Mutating a helical minibinder against SsgA

The target is SsgA, a sporulation protein, and the sequence used here may be a single domain of it. The site is a patch of beta strands bordered by loops and helices, with a mixture of aromatic, aliphatic and acidic side chains.

Target sequence: MERPVSVVEHELELNLVLSPEHSVPVPARLSYGSHDPYAVYVTFHLDTGNPVTWVFARELLVEGTFRPCGQGDVRIWPTRSGRRSVLCLALSSPAGDALLEAPLPAVAAWLERAHRLVPPGSEMSTLDMDGSLAELLA

Starting binder, 70 residues: MSPIEKMLEEIKEEVEDEKIKKLIEKIQEMIREGSDPEEIAKLRLYLVELVKKDGVLKQMVYNWWRYLLQ

The predicted pose of the binder on its target:
């Protein structure tokens, strides 16, 4: 019997871009688990308030490390900030818009760990959908 | 229509598959009835799988899901 849930996590520092000339550091945690195999959870620790969690499609984040992607509330693209490769996240919500920069090599390396945990194409092998879906659609 | 239901309506309008539309309608009904969030979470997993290769549609589901978690 396999363990029902495996998780990979990574803590890193993002830059919250407030203006072209002003950014502030934001501690964040990336989390991926086999119980939710298409999703990446990112928890942002702003100030002393409650943490804020966003959910990203794993494959959208992966695409964003290579080329611009997403639309609407979530847009992701690679770029450079000075001498560093960063992954940009443009996020919109009723509370407002945010532009964040993550260290691209760190995110990419972590996404490879997530891919090793649940390879692309095998995501549904970690879920039990047989009876539940049939009951829903009945 | 609540903001959460409206987000699901937008997803439903982007989908052509009637099976997926029925799933979205069921989720909307469960939200209106105040169903157990854990049951809604299970349906979200099925929705994400059914939209298959469309990363943008998957992200729209996760935008809705994030809103519900808060």
């Amino acid at each position: 019997m396999e363990r029902p849930v495996s998780v990979v996590e990574h803590e890193l520092e993002l830059n919250l871009v407030l203006s072209p000339e002003h950014s502030v550091p934001v501690p964040a945690r990336l989390s991926y688990g086999s119980h939710d195999p298409y999703a990446v959870y990112v928890t942002f620790h702003l100030d002393t308030g409650n943490p804020v969690t966003w959910v990203f499609a794993r494959e959208l984040l992966v695409e964003g490390t290579f080329r611009p992607c997403g639309q609407g509330d979530v847009r992701i693209w690679p770029t450079r900030s000075g001498r560093r490769s960063v992954l940009c996240l443009a996020l919109s919500s009723p509370a407002g818009d945010a532009l964040l920069e993550a260290p691209l090599p760190a995110v990419a390396a972590w996404l490879e760990r997530a891919h090793r945990l649940v390879p692309p194409g095998s995501e549904m092998s970690t879920l039990d959908m047989d009876g539940s879906l049939a009951e829903l659609l009945a | 229509m609540s903001p959460i239901e409206k987000m699901l309506e937008e997803i439903k309008e982007e989908v052509e598959d009637e099976k997926i539309k029925k799933l979205i309608e069921k989720i909307q009904e469960m939200i209106r009835e105040g169903s157990d969030p854990e049951e809604i979470a299970k349906l979200r997993l099925y929705l994400v799988e059914l939209v298959k290769k469309d990363g943008v549609l998957k992200q729209m589901v996760y935008n809705w899901w994030r809103y519900l978690l808060q």

All structures and effects on binding described here are computed, and none has been measured. In each round a script mutates the parent, meaning the best design so far, and the variant takes its place only if it ranks higher. The starting design has no reliable predicted position on the target.

Round 1 makes Y46Q in the binder's third helix, and the variant ranks lower. Glutamine replaces a broad aromatic ring with a flexible polar side chain, which offers less surface for hydrophobic packing. That loss may matter, but neither design is placed well enough to assign contacts. The parent keeps Tyr46.

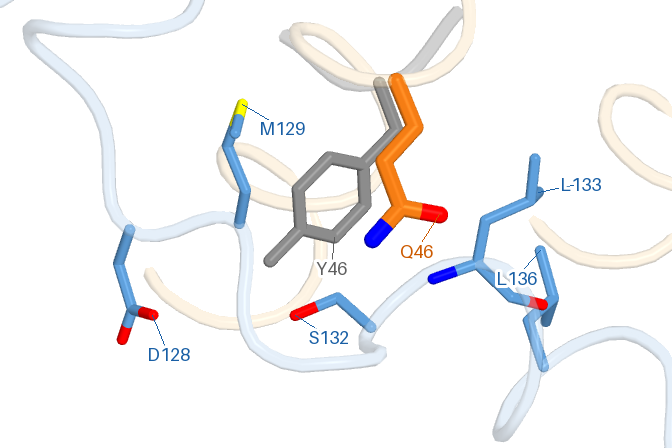
Y46Q near target Met129, Leu133 and Leu136, with the old side chain in gray, the new one in orange and target residues in blue. The close-ups each come from a single predicted structure, whose polar contacts are dashed; only those that persist from model to model count as bonds in the text.

Round 2 tries E49W, also in the third helix, and gives a poorer predicted binder. The mutation removes a negative charge and adds the largest aromatic side chain. Tryptophan generally pays off when there is a pocket to bury it in, and the docking here is too uncertain to show one. Glu49 stays in the binder.

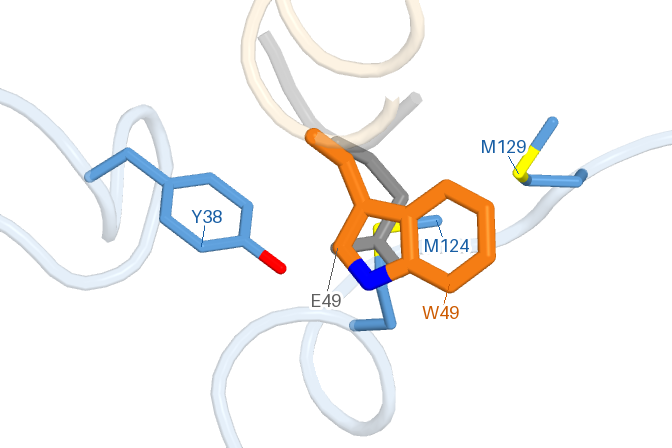
E49W with target Tyr38, Met124 and Met129.

In round 3, the third-helix mutation V48L leaves the ranking about the same. Leucine is one carbon larger than valine and similarly nonpolar, so a neutral result is chemically reasonable. The binder's placement remains unresolved, and the parent is unchanged.

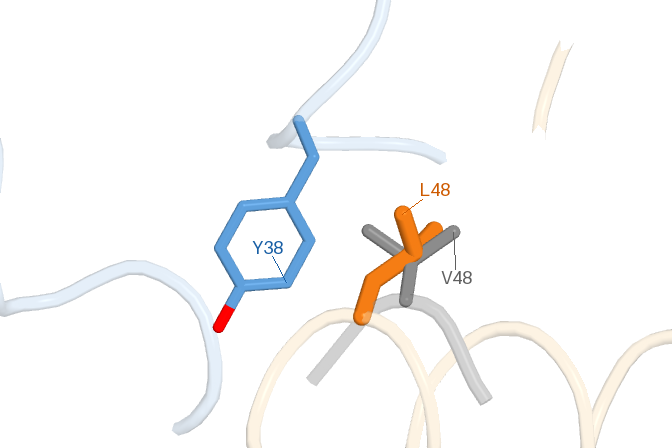
V48L beside target Tyr38.

Round 4 moves to the fourth helix with R66Q, which is computed to be unfavorable. Glutamine can still form hydrogen bonds, but it lacks the charge and reach of arginine. Without a dependable model of either complex, the cost cannot be traced to a particular target residue. The mutation is dropped.

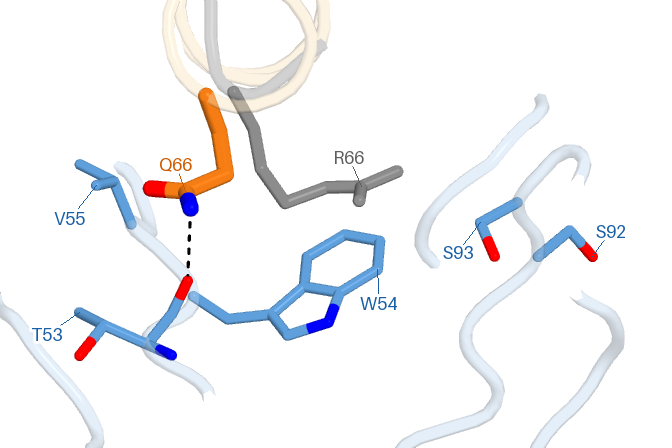
R66Q with target Thr53, Trp54, Val55, Ser92 and Ser93.

Round 5 combines R44L and E49Y, and the pair is expected to hurt. Two charged side chains on the third helix become an aliphatic one and an aromatic one, yet the more hydrophobic helix still finds no definite place on the target. Either mutation could be responsible, and neither is kept.

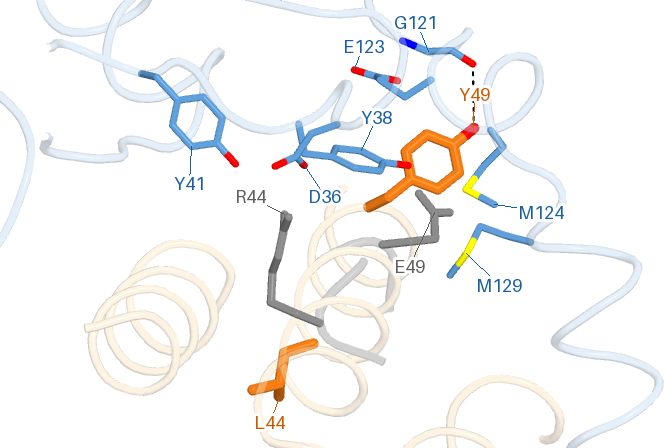
R44L and E49Y among target residues including Asp36, Tyr38, Tyr41, Glu123 and Met124.

Round 6 changes the binder's C-terminal residue with Q70S. The variant ranks lower and is set aside. Serine keeps this loop position polar while shortening its reach, and there are no trustworthy contacts to explain why that is a disadvantage.

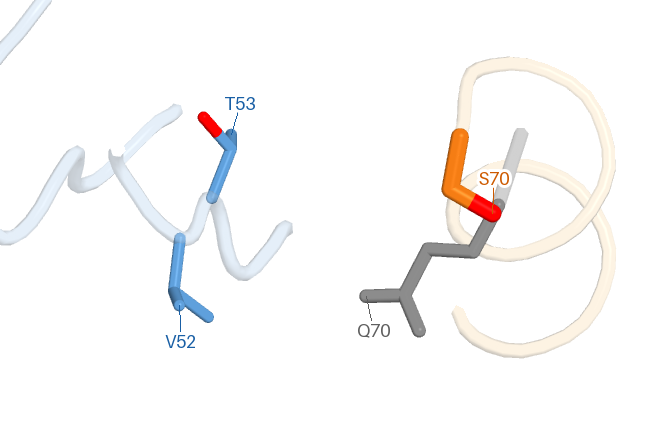
Q70S near target Val52 and Thr53.

Round 7 introduces Q59F and N63V, a turn apart on the fourth helix, and the result is expected to be a weaker binder. Both mutations exchange an amide, which can donate and accept hydrogen bonds, for a nonpolar group. Lost hydrogen bonding is one possible cause, though the binding geometry is uncertain and the two effects cannot be separated. The parent retains both amides.

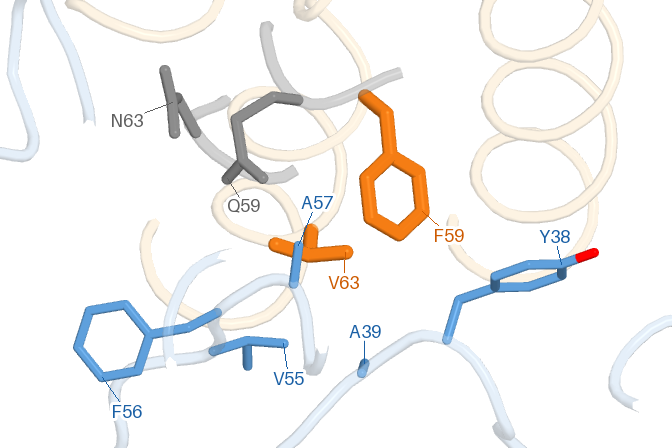
Q59F and N63V with target Tyr38, Ala39, Val55, Phe56 and Ala57, the parent superimposed on the variant's pose.

In round 8, V48Y in the third helix is computed to be unfavorable and is discarded. Since leucine makes little difference at this position, it may tolerate a modest aliphatic side chain more readily than a large ring with a hydroxyl. This reading rests on the two outcomes alone, as neither variant docks convincingly.

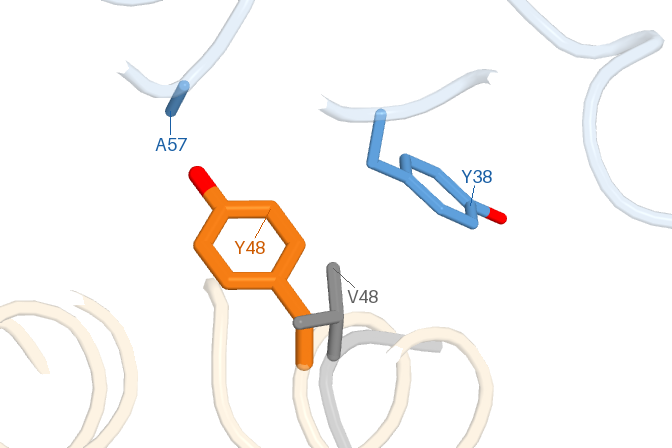
V48Y with target Tyr38 and Ala57.

Round 9 places L69E near the end of the fourth helix and yields a poorer predicted binder. A negative charge near the C-terminus of a helix tends to oppose the helix dipole, and removing a leucine can cost packing within the binder itself. These are only general possibilities, with no settled interface to check them against. The binder keeps Leu69.

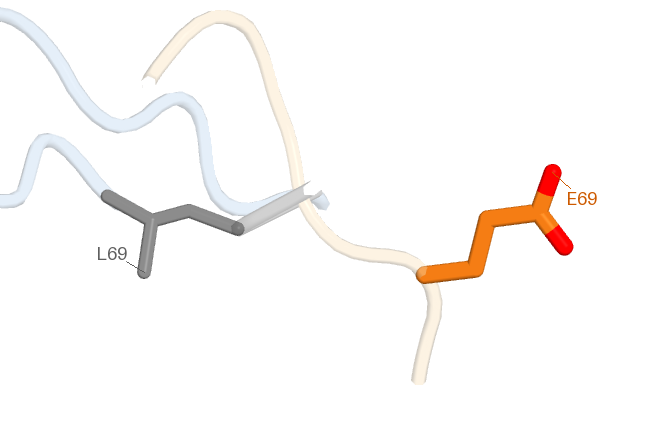
L69E with the parent superimposed on the variant's pose and no target residue near enough to draw.

Round 10 returns to the fourth-helix arginine with R66K, which ranks lower. Lysine preserves the positive charge, so charge alone seems insufficient here. The flat guanidinium group of arginine offers more ways to hydrogen-bond and stack than an amine does, although the uncertain docking identifies no partner for it. The parent stands.

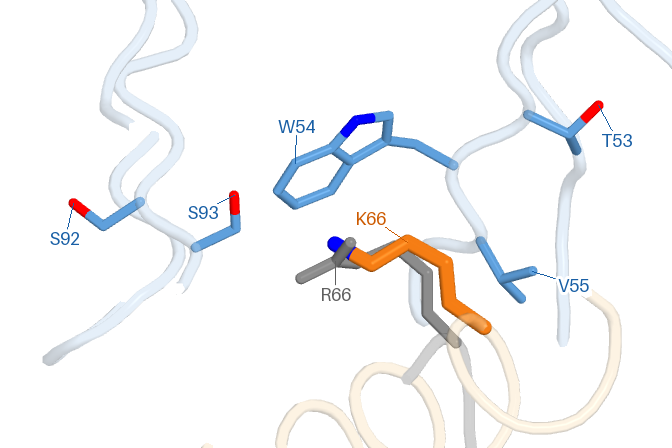
R66K with target Thr53, Trp54, Val55, Ser92 and Ser93.

Round 11 tests R66I at the same position, and it too is expected to hurt. Isoleucine is branched and nonpolar, and the complex again remains ill defined. With a neutral amide, another cation and a hydrophobic side chain all falling short, the likely preference is for arginine's particular combination of length, shape and hydrogen bonding. Binder Arg66 is retained.

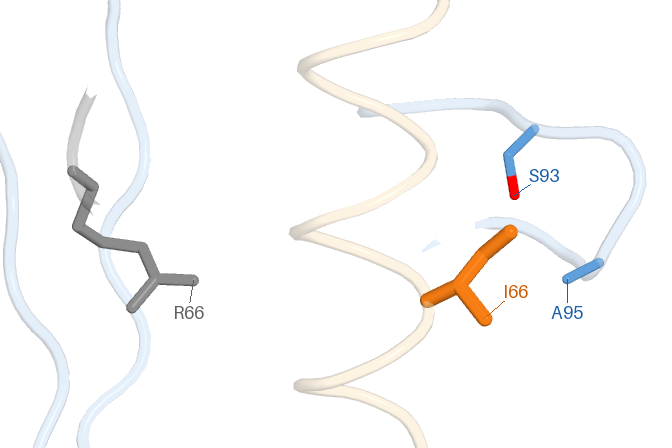
R66I near target Ser93 and Ala95, the parent superimposed on the variant's pose.

Round 12 changes the neighboring fourth-helix residue with Y67R and gives a better predicted binder. Where the parent has no reliable placement, the variant has a defined one, with binder Arg67 resting against target Pro94 in a loop. The aliphatic part of arginine can pack against a proline ring, and an added positive charge may suit a site with several acidic residues. Removing the tyrosine could also contribute. The Y67R variant becomes the parent.

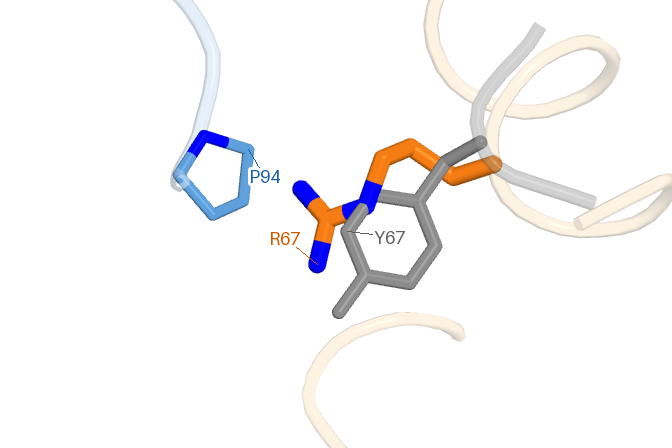
Y67R beside target Pro94.

Round 13 pairs G55S with M60I in the fourth helix, and the variant ranks far lower. In the parent, binder Gly55 only grazes target Ala57 and Leu60, while binder Met60 makes slight contact with target Gln71. With both mutations, the binder loses its defined position on the target. Serine adds a side chain where there was none, and isoleucine puts a branch next to the helix backbone where methionine is slender and flexible. Either could disturb the fit, and this round cannot tell them apart. The pair is rejected.

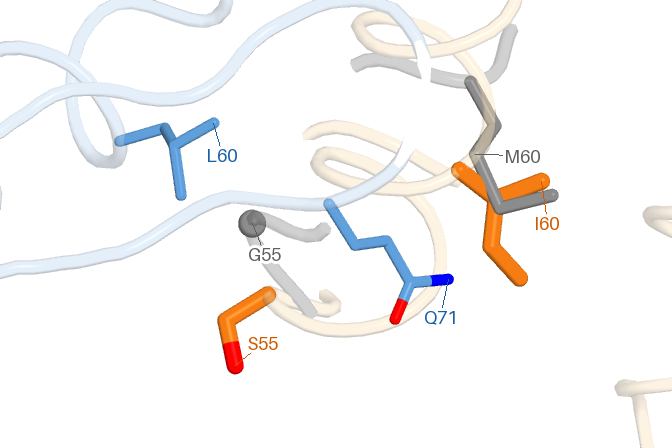
G55S and M60I with target Leu60 and Gln71, the variant superimposed on the parent's pose.

Round 14 makes E39I in the third helix and K58T in the fourth, and together they are expected to help. Binder Glu39 has no consistent contact with the target, whereas Ile39 lies against target Leu136, a natural pairing of aliphatic groups. Binder Lys58 lies against target Tyr38, and the shorter Thr58 meets target Ala57 instead.

Other contacts shift as well. Binder Leu45 now reaches target Leu127, binder Lys52 leans on target Tyr38, and binder Tyr62 gains a hydrogen bond to target Asp36. The contact between binder Arg67 and target Pro94 disappears, so a defined placement does not depend on it. The binder appears to have reseated itself, and neither mutation can take the credit alone. Both join Y67R in the parent.

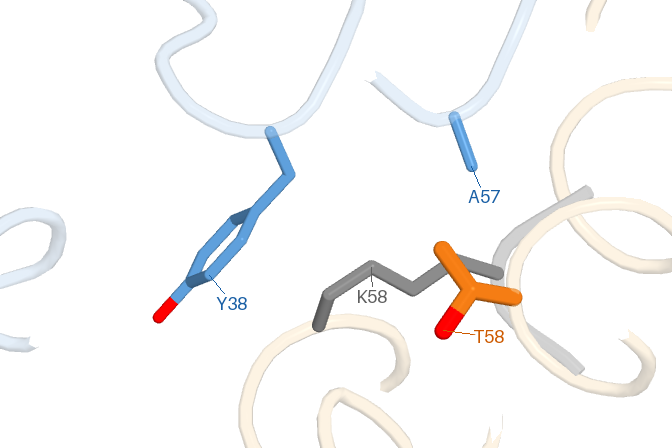
K58T with target Tyr38 and Ala57.

Round 15 applies G55S alone, near the start of the fourth helix, and the variant is expected to be a much stronger binder. In place of glycine's glancing contacts with target Ala57 and Leu60, serine sits against Leu60 and forms a hydrogen bond to target Glu63. A small hydroxyl-bearing side chain seems well matched to this spot, where a leucine and a carboxylate lie a turn apart on a target helix.

Elsewhere, binder Leu45 gains packing with target Tyr38, and binder Tyr62 trades its packing with target Ala57 for packing with Asp36. Binder Glu49 comes close to target Glu123, a potentially repulsive pairing that the gains apparently outweigh. The contrast with round 13 casts suspicion on M60I, but the parents differ, so the serine may instead need E39I or K58T to be useful. G55S is carried forward.

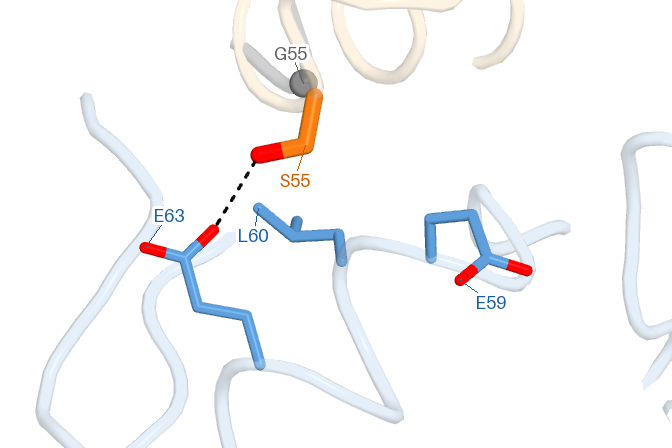
G55S with target Glu59, Leu60 and Glu63.

Round 16 makes E49L in the third helix, which is computed to be strongly unfavorable. Binder Glu49 hydrogen-bonds to target Tyr38 and touches target Met124, while lying near the like charge of target Glu123. Leucine removes that charge and nestles among target Tyr38, Met124 and Met129, but it cannot make the hydrogen bond.

The losses extend beyond the mutation. Although binder Tyr62 regains contact with target Ala57, it gives up its hydrogen bond to target Asp36. Binder Ser55 loses its bond to target Glu63, and binder Leu45 parts from target Tyr38. A plausible inference is that the glutamate helps hold the binder in an orientation that supports these other contacts. That would also fit the lower rankings of E49W and of the pair containing E49Y, though those complexes are poorly defined. Glu49 stays.

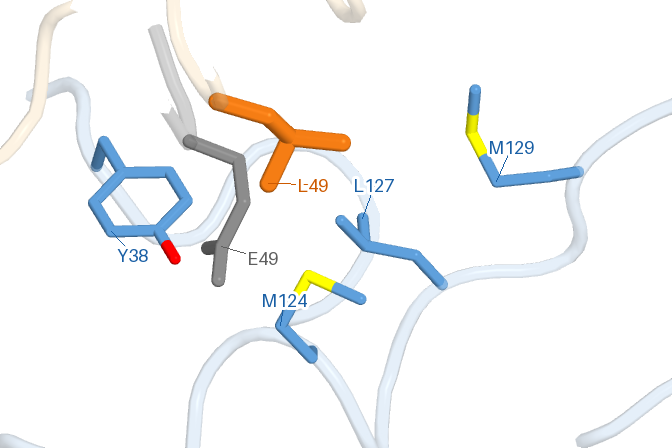
E49L with target Tyr38, Met124, Leu127 and Met129.

Round 17 combines V51T in the third helix with L57Y in the fourth, giving a far poorer predicted binder. Neither Val51 nor Leu57 of the binder consistently touches the target, yet the variant can no longer be placed reliably. Direct contacts do not explain this. The two residues may help pack the binder's helices together, in which case a new hydroxyl or a larger ring could distort the binding face. Their separate effects are unknown, and neither mutation is kept.

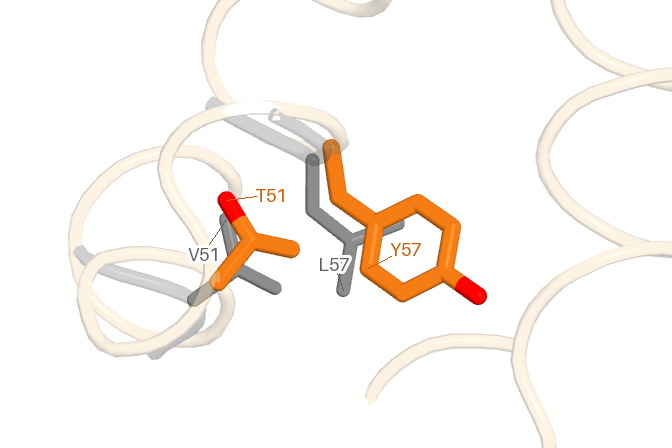
V51T and L57Y, with no target residue within drawing distance.

The best design overall comes from round 15 and carries E39I, G55S, K58T and Y67R. It ranks far higher than the starting design, and its interface is predicted with confidence.

Final binder sequence: MSPIEKMLEEIKEEVEDEKIKKLIEKIQEMIREGSDPEIIAKLRLYLVELVKKDSVLTQMVYNWWRRLLQ

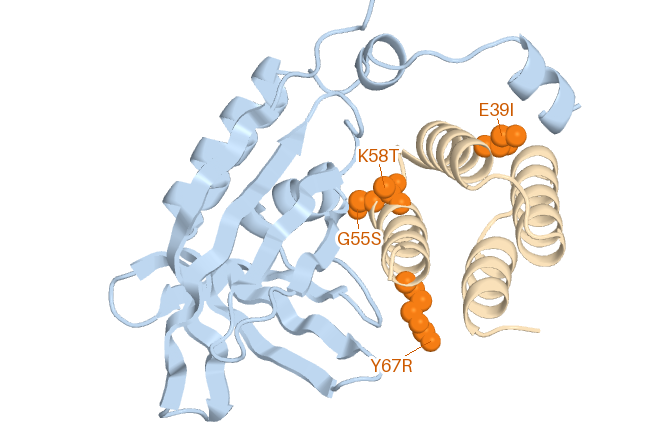
The whole final complex, with the target in pale blue, the binder in pale orange and the side chains that differ from the start as orange spheres.

Against SsgA, the predictions favor a binder that combines hydrophobic packing with well-placed polar groups, mostly on its third and fourth helices. Aliphatic and aromatic side chains cover the target's nonpolar C-terminal stretch. Binder Leu23, from the second helix, meets target Leu137, binder Leu43 meets target Leu133 and Leu136, and binder Tyr46 lies across target Met124, Met129 and Leu133. Binder Leu45 and Val48 both press on target Tyr38, with Leu45 also reaching target Leu127. Around this packing, binder Arg44 and Lys52 form salt bridges with target Asp36 and Glu123 respectively, and binder Glu49 supplies the hydrogen bond to target Tyr38.

The fourth helix is favored with small residues near its start: Ser55 against target Leu60 and Glu63, Val56 against target Gly70 and Gln71, and Thr58 against target Ala57. Longer polar side chains then engage the backbone of a target strand. Binder Gln59 hydrogen-bonds to it at Val55 and Ala57 while packing with target Phe56, Leu60 and Val74, and binder Arg66 bonds to it at Thr53 while lying against target Trp54. Aromatic residues that can donate hydrogen bonds complete the face, with binder Tyr62 bonding to target Asp36 amid target Tyr38, Ala39 and Val55, and binder Trp65 bonding to target Tyr41. Many of these positions are never mutated, so their roles rest on the modelled structure alone.

The predictions most clearly favor serine at binder position 55 in the final background, glutamate at 49 and arginine at 66, along with arginine over tyrosine at 67. They disfavor glutamine in place of the ring at 46, a bulky tyrosine at 48, and the joint replacement of Val51 and Leu57, which may support the binder's fold. They also disfavor trading the interface's hydrogen-bonding side chains for hydrophobic ones, even where the exchange adds packing and removes an apparent charge conflict.